Engineer: The target is the C-terminal domain of Escherichia coli glutathione S-transferase GstB. The site is a patch of loops and neighbouring helices, and the binder is a nanobody, numbered sequentially along its chain.

Target sequence: SPARRAEAEKWMDWANQTLSNAHRGILMGLVRTPPEERDQAAIDASCKECDALFALLDAELAKVKWFSGDEFGVGDIAIAPFIYNLFNVGLTWTPRPNLQRWYQQLTERPAVRKVVMIPVS

Starting nanobody: ELQLVESGGGLVQAGGSLTVSCAASGDISTYGILGWSRQAPGKERELVAEIKQFGTTNYADTVKGRFTISRDNAKNTLYLQMNSLKPEDTAMYYCAAGRGLRSRGLFDHWGQGTQVTVSG

Here is the predicted structure of the unmutated complex.
Amino acid sequence: SPARRAEAEKWMDWANQTLSNAHRGILMGLVRTPPEERDQAAIDASCKECDALFALLDAELAKVKWFSGDEFGVGDIAIAPFIYNLFNVGLTWTPRPNLQRWYQQLTERPAVRKVVMIPVS
Amino acid sequence: ELQLVESGGGLVQAGGSLTVSCAASGDISTYGILGWSRQAPGKERELVAEIKQFGTTNYADTVKGRFTISRDNAKNTLYLQMNSLKPEDTAMYYCAAGRGLRSRGLFDHWGQGTQVTVSG
């Protein structure tokens, strides 16, 4: 429906702007920087920002099965690489049951396994 | 500093099963990656299995379908269930914990190891 398409596109824009910016400290600090050169303050700030965003995502997923609505869609595709990377850099996160349910269902999809679940880089 | 102590190693017949355990001195839920590596004499240490906070596991191709990694956060214990053991699985098995850092090592802490020997 048009309302569902607009909601999914909102999540696409949000992921590419808000989530992308929030995760940058973790990406740069833990993935792309040698351990001896790490900026721990930037990593910690990124973790705090990402945890707040995970709480927001979890609250939304209490109301809907997928960010795109009743079915997997472009909103989920846009968010997936960020969540996969953040969950797989070895950090420990506050448990978020709806986000974890979404993540489990997401990682069982063949298309997601091929294009999202690749080594973190 | 987190300390890791492995136990449960021993001698087992080919085709048999064995569970090795790793007791941690601290809260393993604060580590986003836990794992098992092994080192046979004269060989480099190789990753055997790892488990992330939300259950994503990864296994070496040589052990897929035979080994299972699991964790019990309440007991601060990591497990490796090894089934259908082969002589090639003979090695010192090391427990490890880390923050998933992308340089040369995923793991910050290592145990002293427990010997697993598969005969026959």

How do they meet?

Analyst: All structures and binding changes here are computed predictions, not measurements. In the binder's CDR1, the backbones of Thr30 and Gly32 hydrogen-bond to target Thr92. In CDR2, Lys52 meets target Asn88, Gln53 lies against target Thr92 and Trp93, Phe54 against target Phe87, Trp93 and Gln100, and Thr56 bonds to target Tyr103. CDR3's Leu101 rests on target Leu30 and Arg38. Each trial alters the template, the best binder so far, and is compared with it.

Engineer: What does p.Ile33Val/p.Arg99Lys/p.Gly100Glu/p.Leu101Arg do?

Analyst: It scores level with the template, which stays. Binder residue 101 trades target Leu30 and Arg38 for Cys47 and Leu91, while the backbones of binder Lys99 and Arg102 bond to target Thr92 and Arg38, respectively. Binder positions 33 and 100 make little or no contact either way.

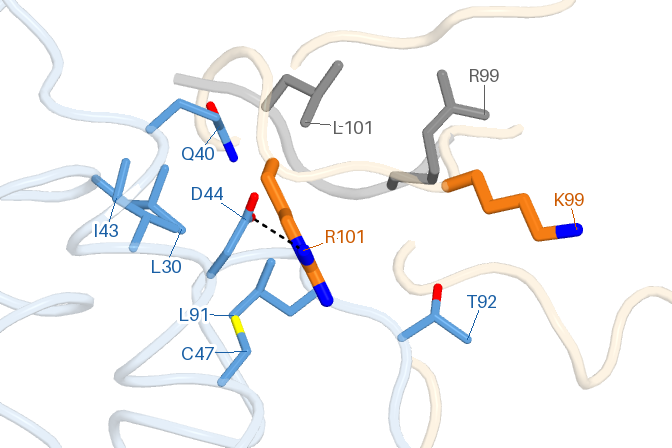
Binder p.Leu101Arg/p.Arg99Lys near target Cys47, Leu91 and Thr92, with the old binder overlaid on the new pose, old side chains gray, new ones orange and target residues blue. Each close-up shows one of several predicted models, with close polar atoms joined by dashes; the description keeps to bonds found in a majority of the models.

Engineer: And p.Thr30His/p.Gln53Ser/p.Leu101Met/p.Arg102Tyr?

Analyst: That is a predicted loss. The variant cannot be placed reliably, so its contacts are unknown. Disturbing binder Gln53's fit against target Trp93 may contribute, but no substitution is isolated.

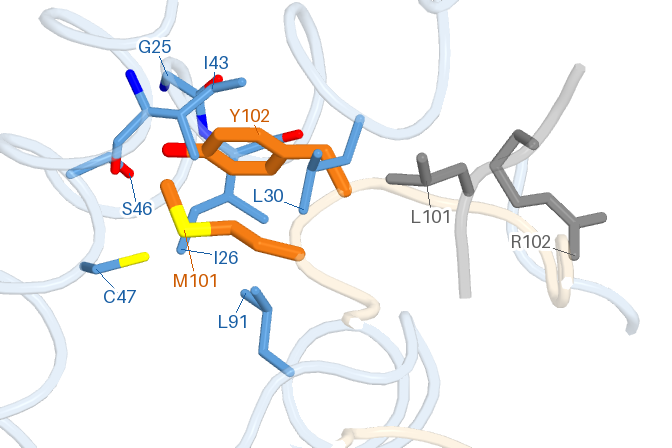
Binder p.Leu101Met/p.Arg102Tyr, overlaid on the template's pose, near target Leu30, Ile43 and Cys47.

Engineer: What about p.Gly32Ser alone?

Analyst: It scores below the template. Binder Gly32 bonds through its backbone to target Thr92, and serine leaves the docking uncertain. Glycine's small size or backbone freedom may be what permits that approach.

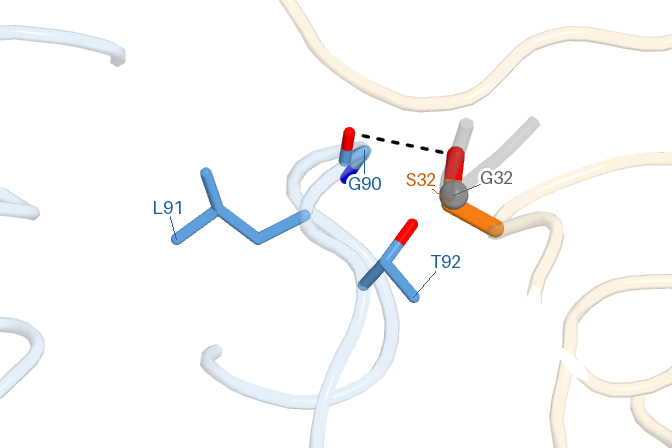
Binder p.Gly32Ser beside target Gly90, Leu91 and Thr92.

Engineer: How does p.Gln53Thr fare?

Analyst: It is predicted to diminish binding. Glutamine lies along target Thr92 and Trp93 and bonds to the latter's backbone. No dependable structure emerges with threonine, which is plausibly too short to do the same.

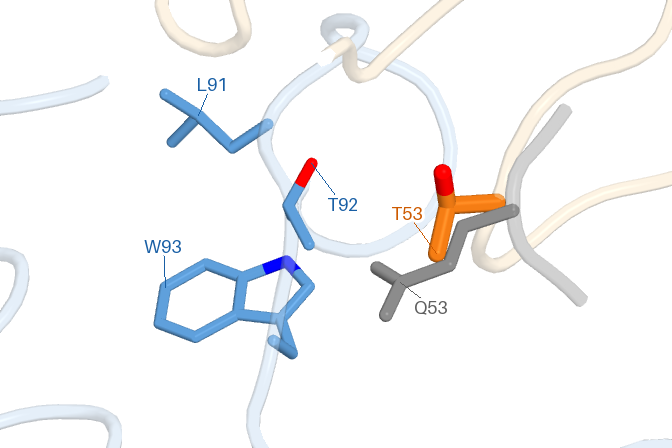
Binder p.Gln53Thr, overlaid on the template's pose, beside target Thr92 and Trp93.

Engineer: Take p.Tyr31Thr/p.Lys52Leu/p.Thr56Gln.

Analyst: A predicted loss, with no trustworthy placement. Binder Tyr31 only grazes the target, whereas Lys52 and Thr56 hydrogen-bond to target Asn88 and Tyr103. The CDR2 changes are natural suspects, though their effects cannot be separated.

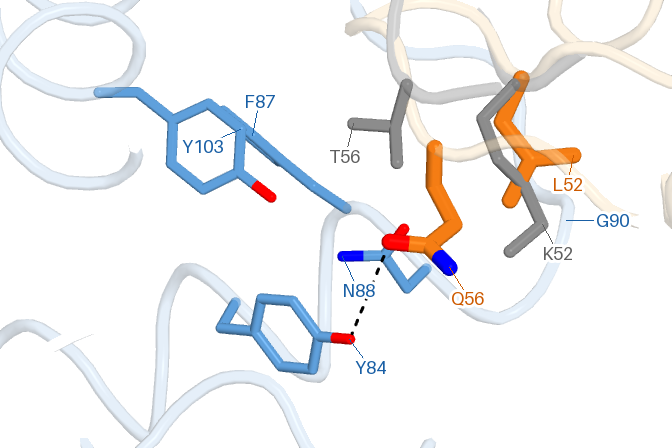
Binder p.Thr56Gln/p.Lys52Leu near target Tyr84, Asn88 and Tyr103.

Engineer: What happens with p.Thr30Ser?

Analyst: Predicted binding is essentially unchanged, so the template stays. The backbone bond to target Thr92 fades to a light touch, while binder Lys52 gains packing against target Gly90. That bond appears dispensable.

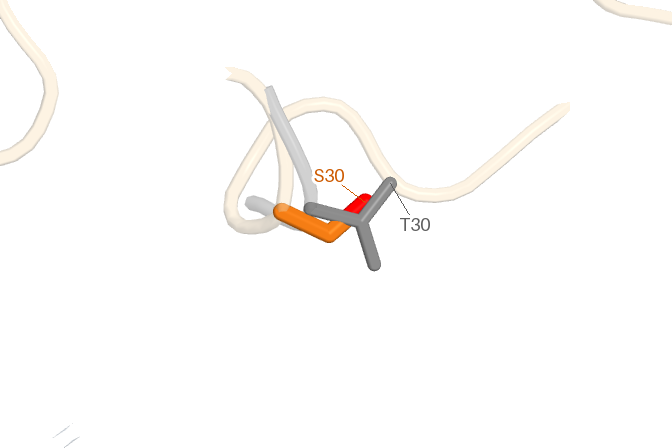
Binder p.Thr30Ser, with the old binder overlaid on the new pose and no target residue close enough to draw.

Engineer: And p.Gly32Met/p.Lys52Leu/p.Leu101Asp/p.Arg102Phe?

Analyst: This scores below the template, and its arrangement is unresolved. Replacing binder Gly32 may again hurt, as may putting a charge where binder Leu101 meets the nonpolar target Leu30.

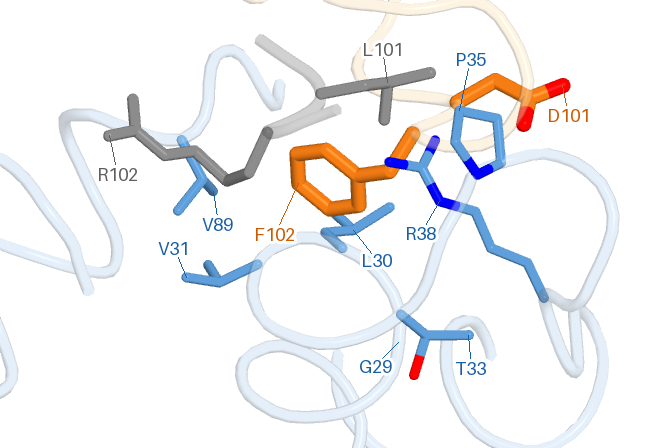
Binder p.Arg102Phe/p.Leu101Asp, overlaid on the template's pose, near target Leu30, Pro35 and Arg38.

Engineer: What about p.Lys52Phe/p.Gly100Asp/p.Ser103Arg?

Analyst: It brings a large predicted gain and becomes the template. Binder Phe52 gives up lysine's bond to the target Asn88 backbone and lies against Asn88 and Gly90. A flat ring may suit that loop, since glycine leaves the backbone exposed. Binder Asp100 has no persistent contact and Arg103 only brushes the target, but binder Leu101 adds packing against target Leu91 and a backbone bond to target Arg38. The credit belongs to the set.

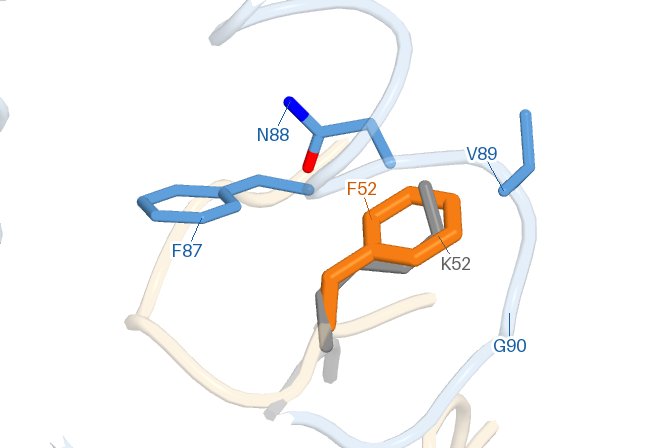
Binder p.Lys52Phe beside target Asn88, Val89 and Gly90.

Engineer: How does p.Phe54Ile/p.Leu101Glu/p.Arg102Leu compare?

Analyst: It scores far below the new template and cannot be positioned with confidence. Binder Phe54 sits among target Phe87, Trp93, Gln100 and Tyr103, a largely aromatic patch that isoleucine may fill poorly. Glutamate may also be a poor replacement for binder Leu101 against target Leu30 and Leu91.

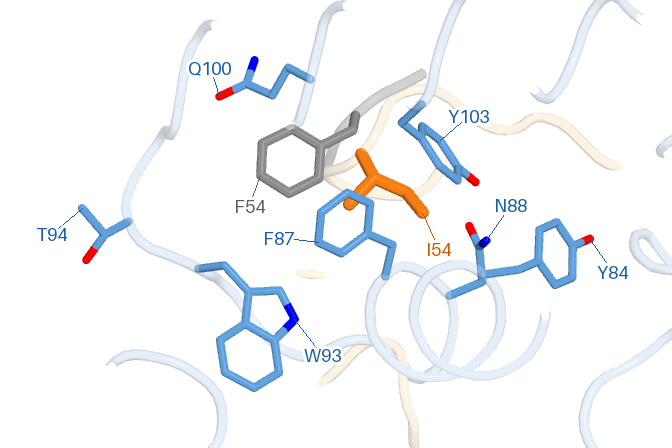
Binder p.Phe54Ile, overlaid on the template's pose, among target Phe87, Trp93 and Tyr103.

Engineer: And p.Leu101Arg by itself?

Analyst: It is predicted to boost binding and is carried forward. Leucine rests on target Leu30 and Leu91. Arginine lies along target Gly90 and Leu91 and hydrogen-bonds to the backbones of target Leu30 and Val89, which apparently outweighs the like charge of nearby target Arg38. The backbones of binder Arg99 and Arg102 gain bonds to target Thr92 and Gln40, while binder Thr30 loses its own. The same arginine sits differently in the first trial, which shows no gain, so its surroundings probably matter.

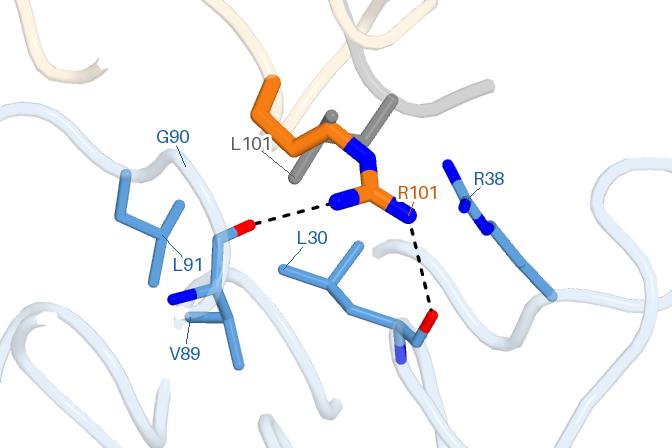
Binder p.Leu101Arg near target Leu30, Arg38, Val89 and Gly90.

Engineer: What does p.Phe52His do?

Analyst: It scores about even, and phenylalanine stays. Histidine keeps the packing against target Asn88 but not Val89 or Gly90, while binder Arg104 gains a backbone bond to target Arg38. Another flat ring seems tolerable here.

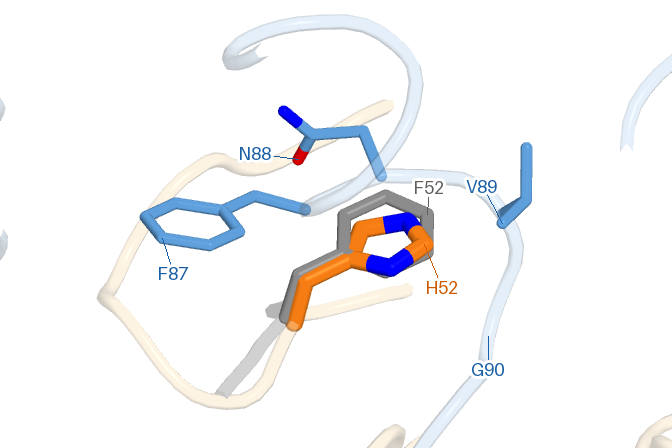
Binder p.Phe52His beside target Asn88, Val89 and Gly90.

Engineer: Take p.Phe52Asn/p.Phe54Leu/p.Arg101Trp.

Analyst: The predicted loss is large, and no reliable complex emerges. The binder gives up its CDR2 phenylalanine rings and the arginine that bonds to target Leu30 and Val89. Any of these could matter.

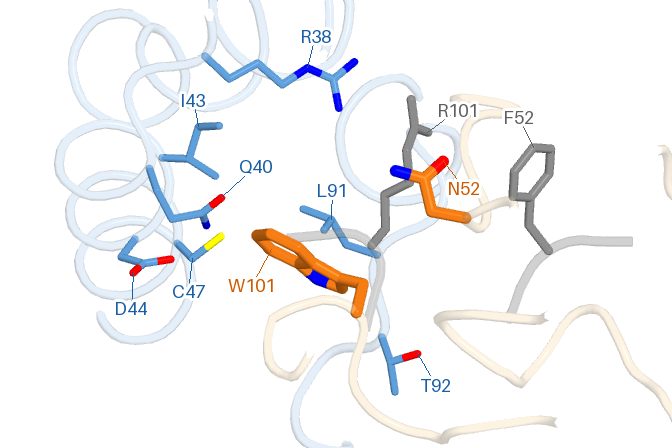
Binder p.Arg101Trp/p.Phe52Asn with target Arg38, Asp44, Cys47 and Leu91.

Engineer: What about p.Phe52Lys/p.Arg101Leu/p.Arg103Ser/p.Leu106Gly?

Analyst: It is predicted to diminish binding sharply. Binder Lys52 recovers its bond to target Asn88, but binder Leu101 finds no lasting contact, and Ser103 lacks arginine's salt bridge to target Asp44. Binder Gly106 loses a faint contact, and Arg102 lets go of target Gln40 and Cys47, suggesting a looser CDR3.

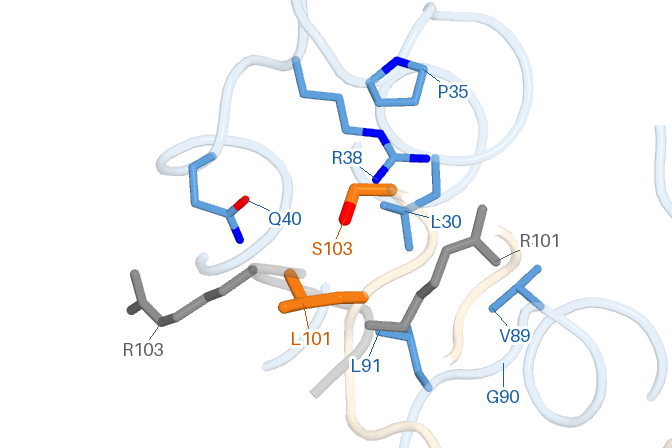
Binder p.Arg101Leu/p.Arg103Ser near target Leu30, Pro35, Arg38 and Val89.

Engineer: And p.Phe52Lys/p.Gly98Ala/p.Arg103Ser/p.Leu106Glu?

Analyst: This scores far below the template. The binder shifts, with its Phe54 leaving target Tyr103 and its Arg101 losing the bond to target Val89. Binder Lys52 again bonds to target Asn88, but binder residues 98, 103 and 106 make no stable contact. Keeping Arg101 is evidently not enough.

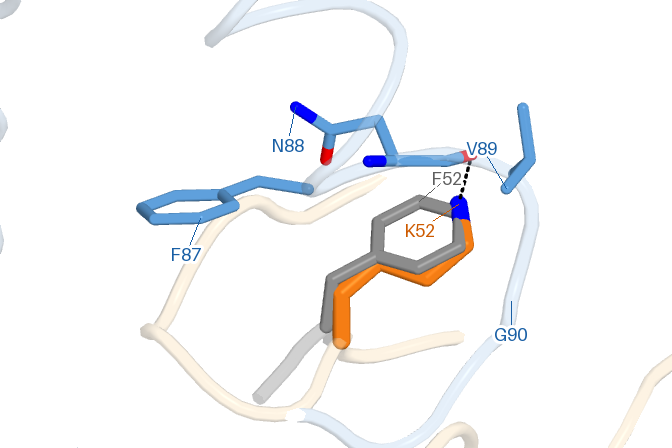
Binder p.Phe52Lys beside target Phe87, Asn88 and Gly90.

Engineer: How does p.Leu34Met/p.Thr56Gly/p.Arg99Lys/p.Arg103Asp fare?

Analyst: It scores above the template and replaces it. Binder Gly56 gives up threonine's bonds to target Asn88 and Tyr103, and binder Asp103 loses the salt bridge to target Asp44. In the binder, Lys99 keeps the backbone bond to target Thr92, and residue 34 stays out of contact. Meanwhile, binder Asp100 settles against target Leu91 and Thr92, bonding to the latter's backbone, and binder Arg101's charge is no longer close to target Arg38. These adjustments may outweigh the losses, but the contacts do not reveal which substitution is responsible.

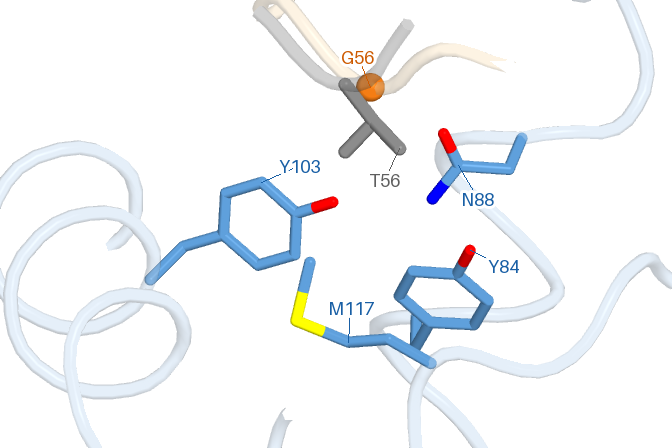
Binder p.Thr56Gly near target Tyr84, Asn88 and Tyr103.

Engineer: What happens with p.Arg101His/p.Arg102Lys/p.Asp103Pro?

Analyst: A large predicted loss. Binder His101 bonds to target Gln40 and Asp44 instead of the Leu30 and Val89 backbones. Binder Lys102 merely skims target Arg38, where arginine engages target Arg38, Gln40, Cys47 and Thr92. Binder Pro103 meets target Pro35, but binder Gln53, Lys99 and Arg104 lose contacts, so the disturbance seems to spread.

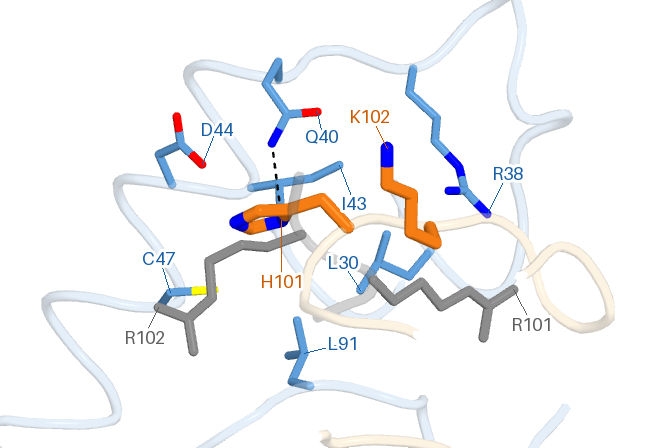
Binder p.Arg101His/p.Arg102Lys near target Leu30, Arg38, Gln40 and Asp44.

Engineer: Which design is best overall?

Analyst: The one carrying p.Leu34Met/p.Lys52Phe/p.Thr56Gly/p.Arg99Lys/p.Gly100Asp/p.Leu101Arg/p.Ser103Asp. It scores far above the start, with a confidently predicted interface.

Its sequence: ELQLVESGGGLVQAGGSLTVSCAASGDISTYGIMGWSRQAPGKERELVAEIFQFGGTNYADTVKGRFTISRDNAKNTLYLQMNSLKPEDTAMYYCAAGKDRRDRGLFDHWGQGTQVTVSG

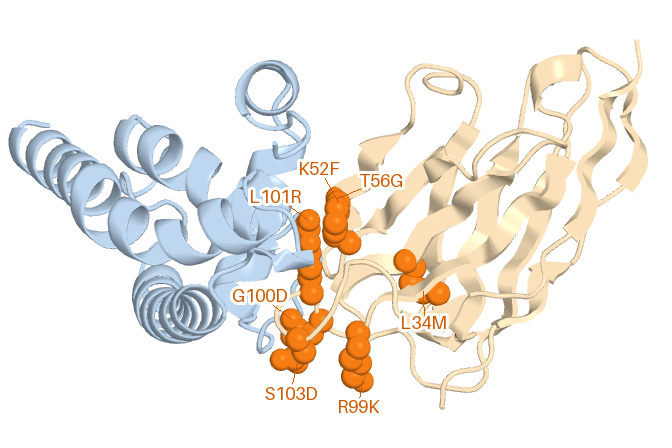
The whole final complex, with the target pale blue, the binder pale orange and side chains that differ from the start as orange spheres.

Engineer: So what does this target want from a binder?

Analyst: The predictions favor gripping the target loop from Asn88 to Trp93, often by its backbone. In the binder's CDR2, they favor a flat ring at 52, glutamine's reach at 53 and probably phenylalanine at 54 for the aromatic patch, though 54 never changes alone. In CDR3, they favor Arg101, a long hydrogen-bond donor reaching the backbones of target Leu30 and Val89, apparently supported by binder Asp100 and Arg102.

They disfavor replacing binder Gly32, shortening Gln53, or exchanging Arg101 and Arg102 together. The hydrogen bonds of binder Thr30 and Thr56 and the salt bridge from position 103 all appear expendable.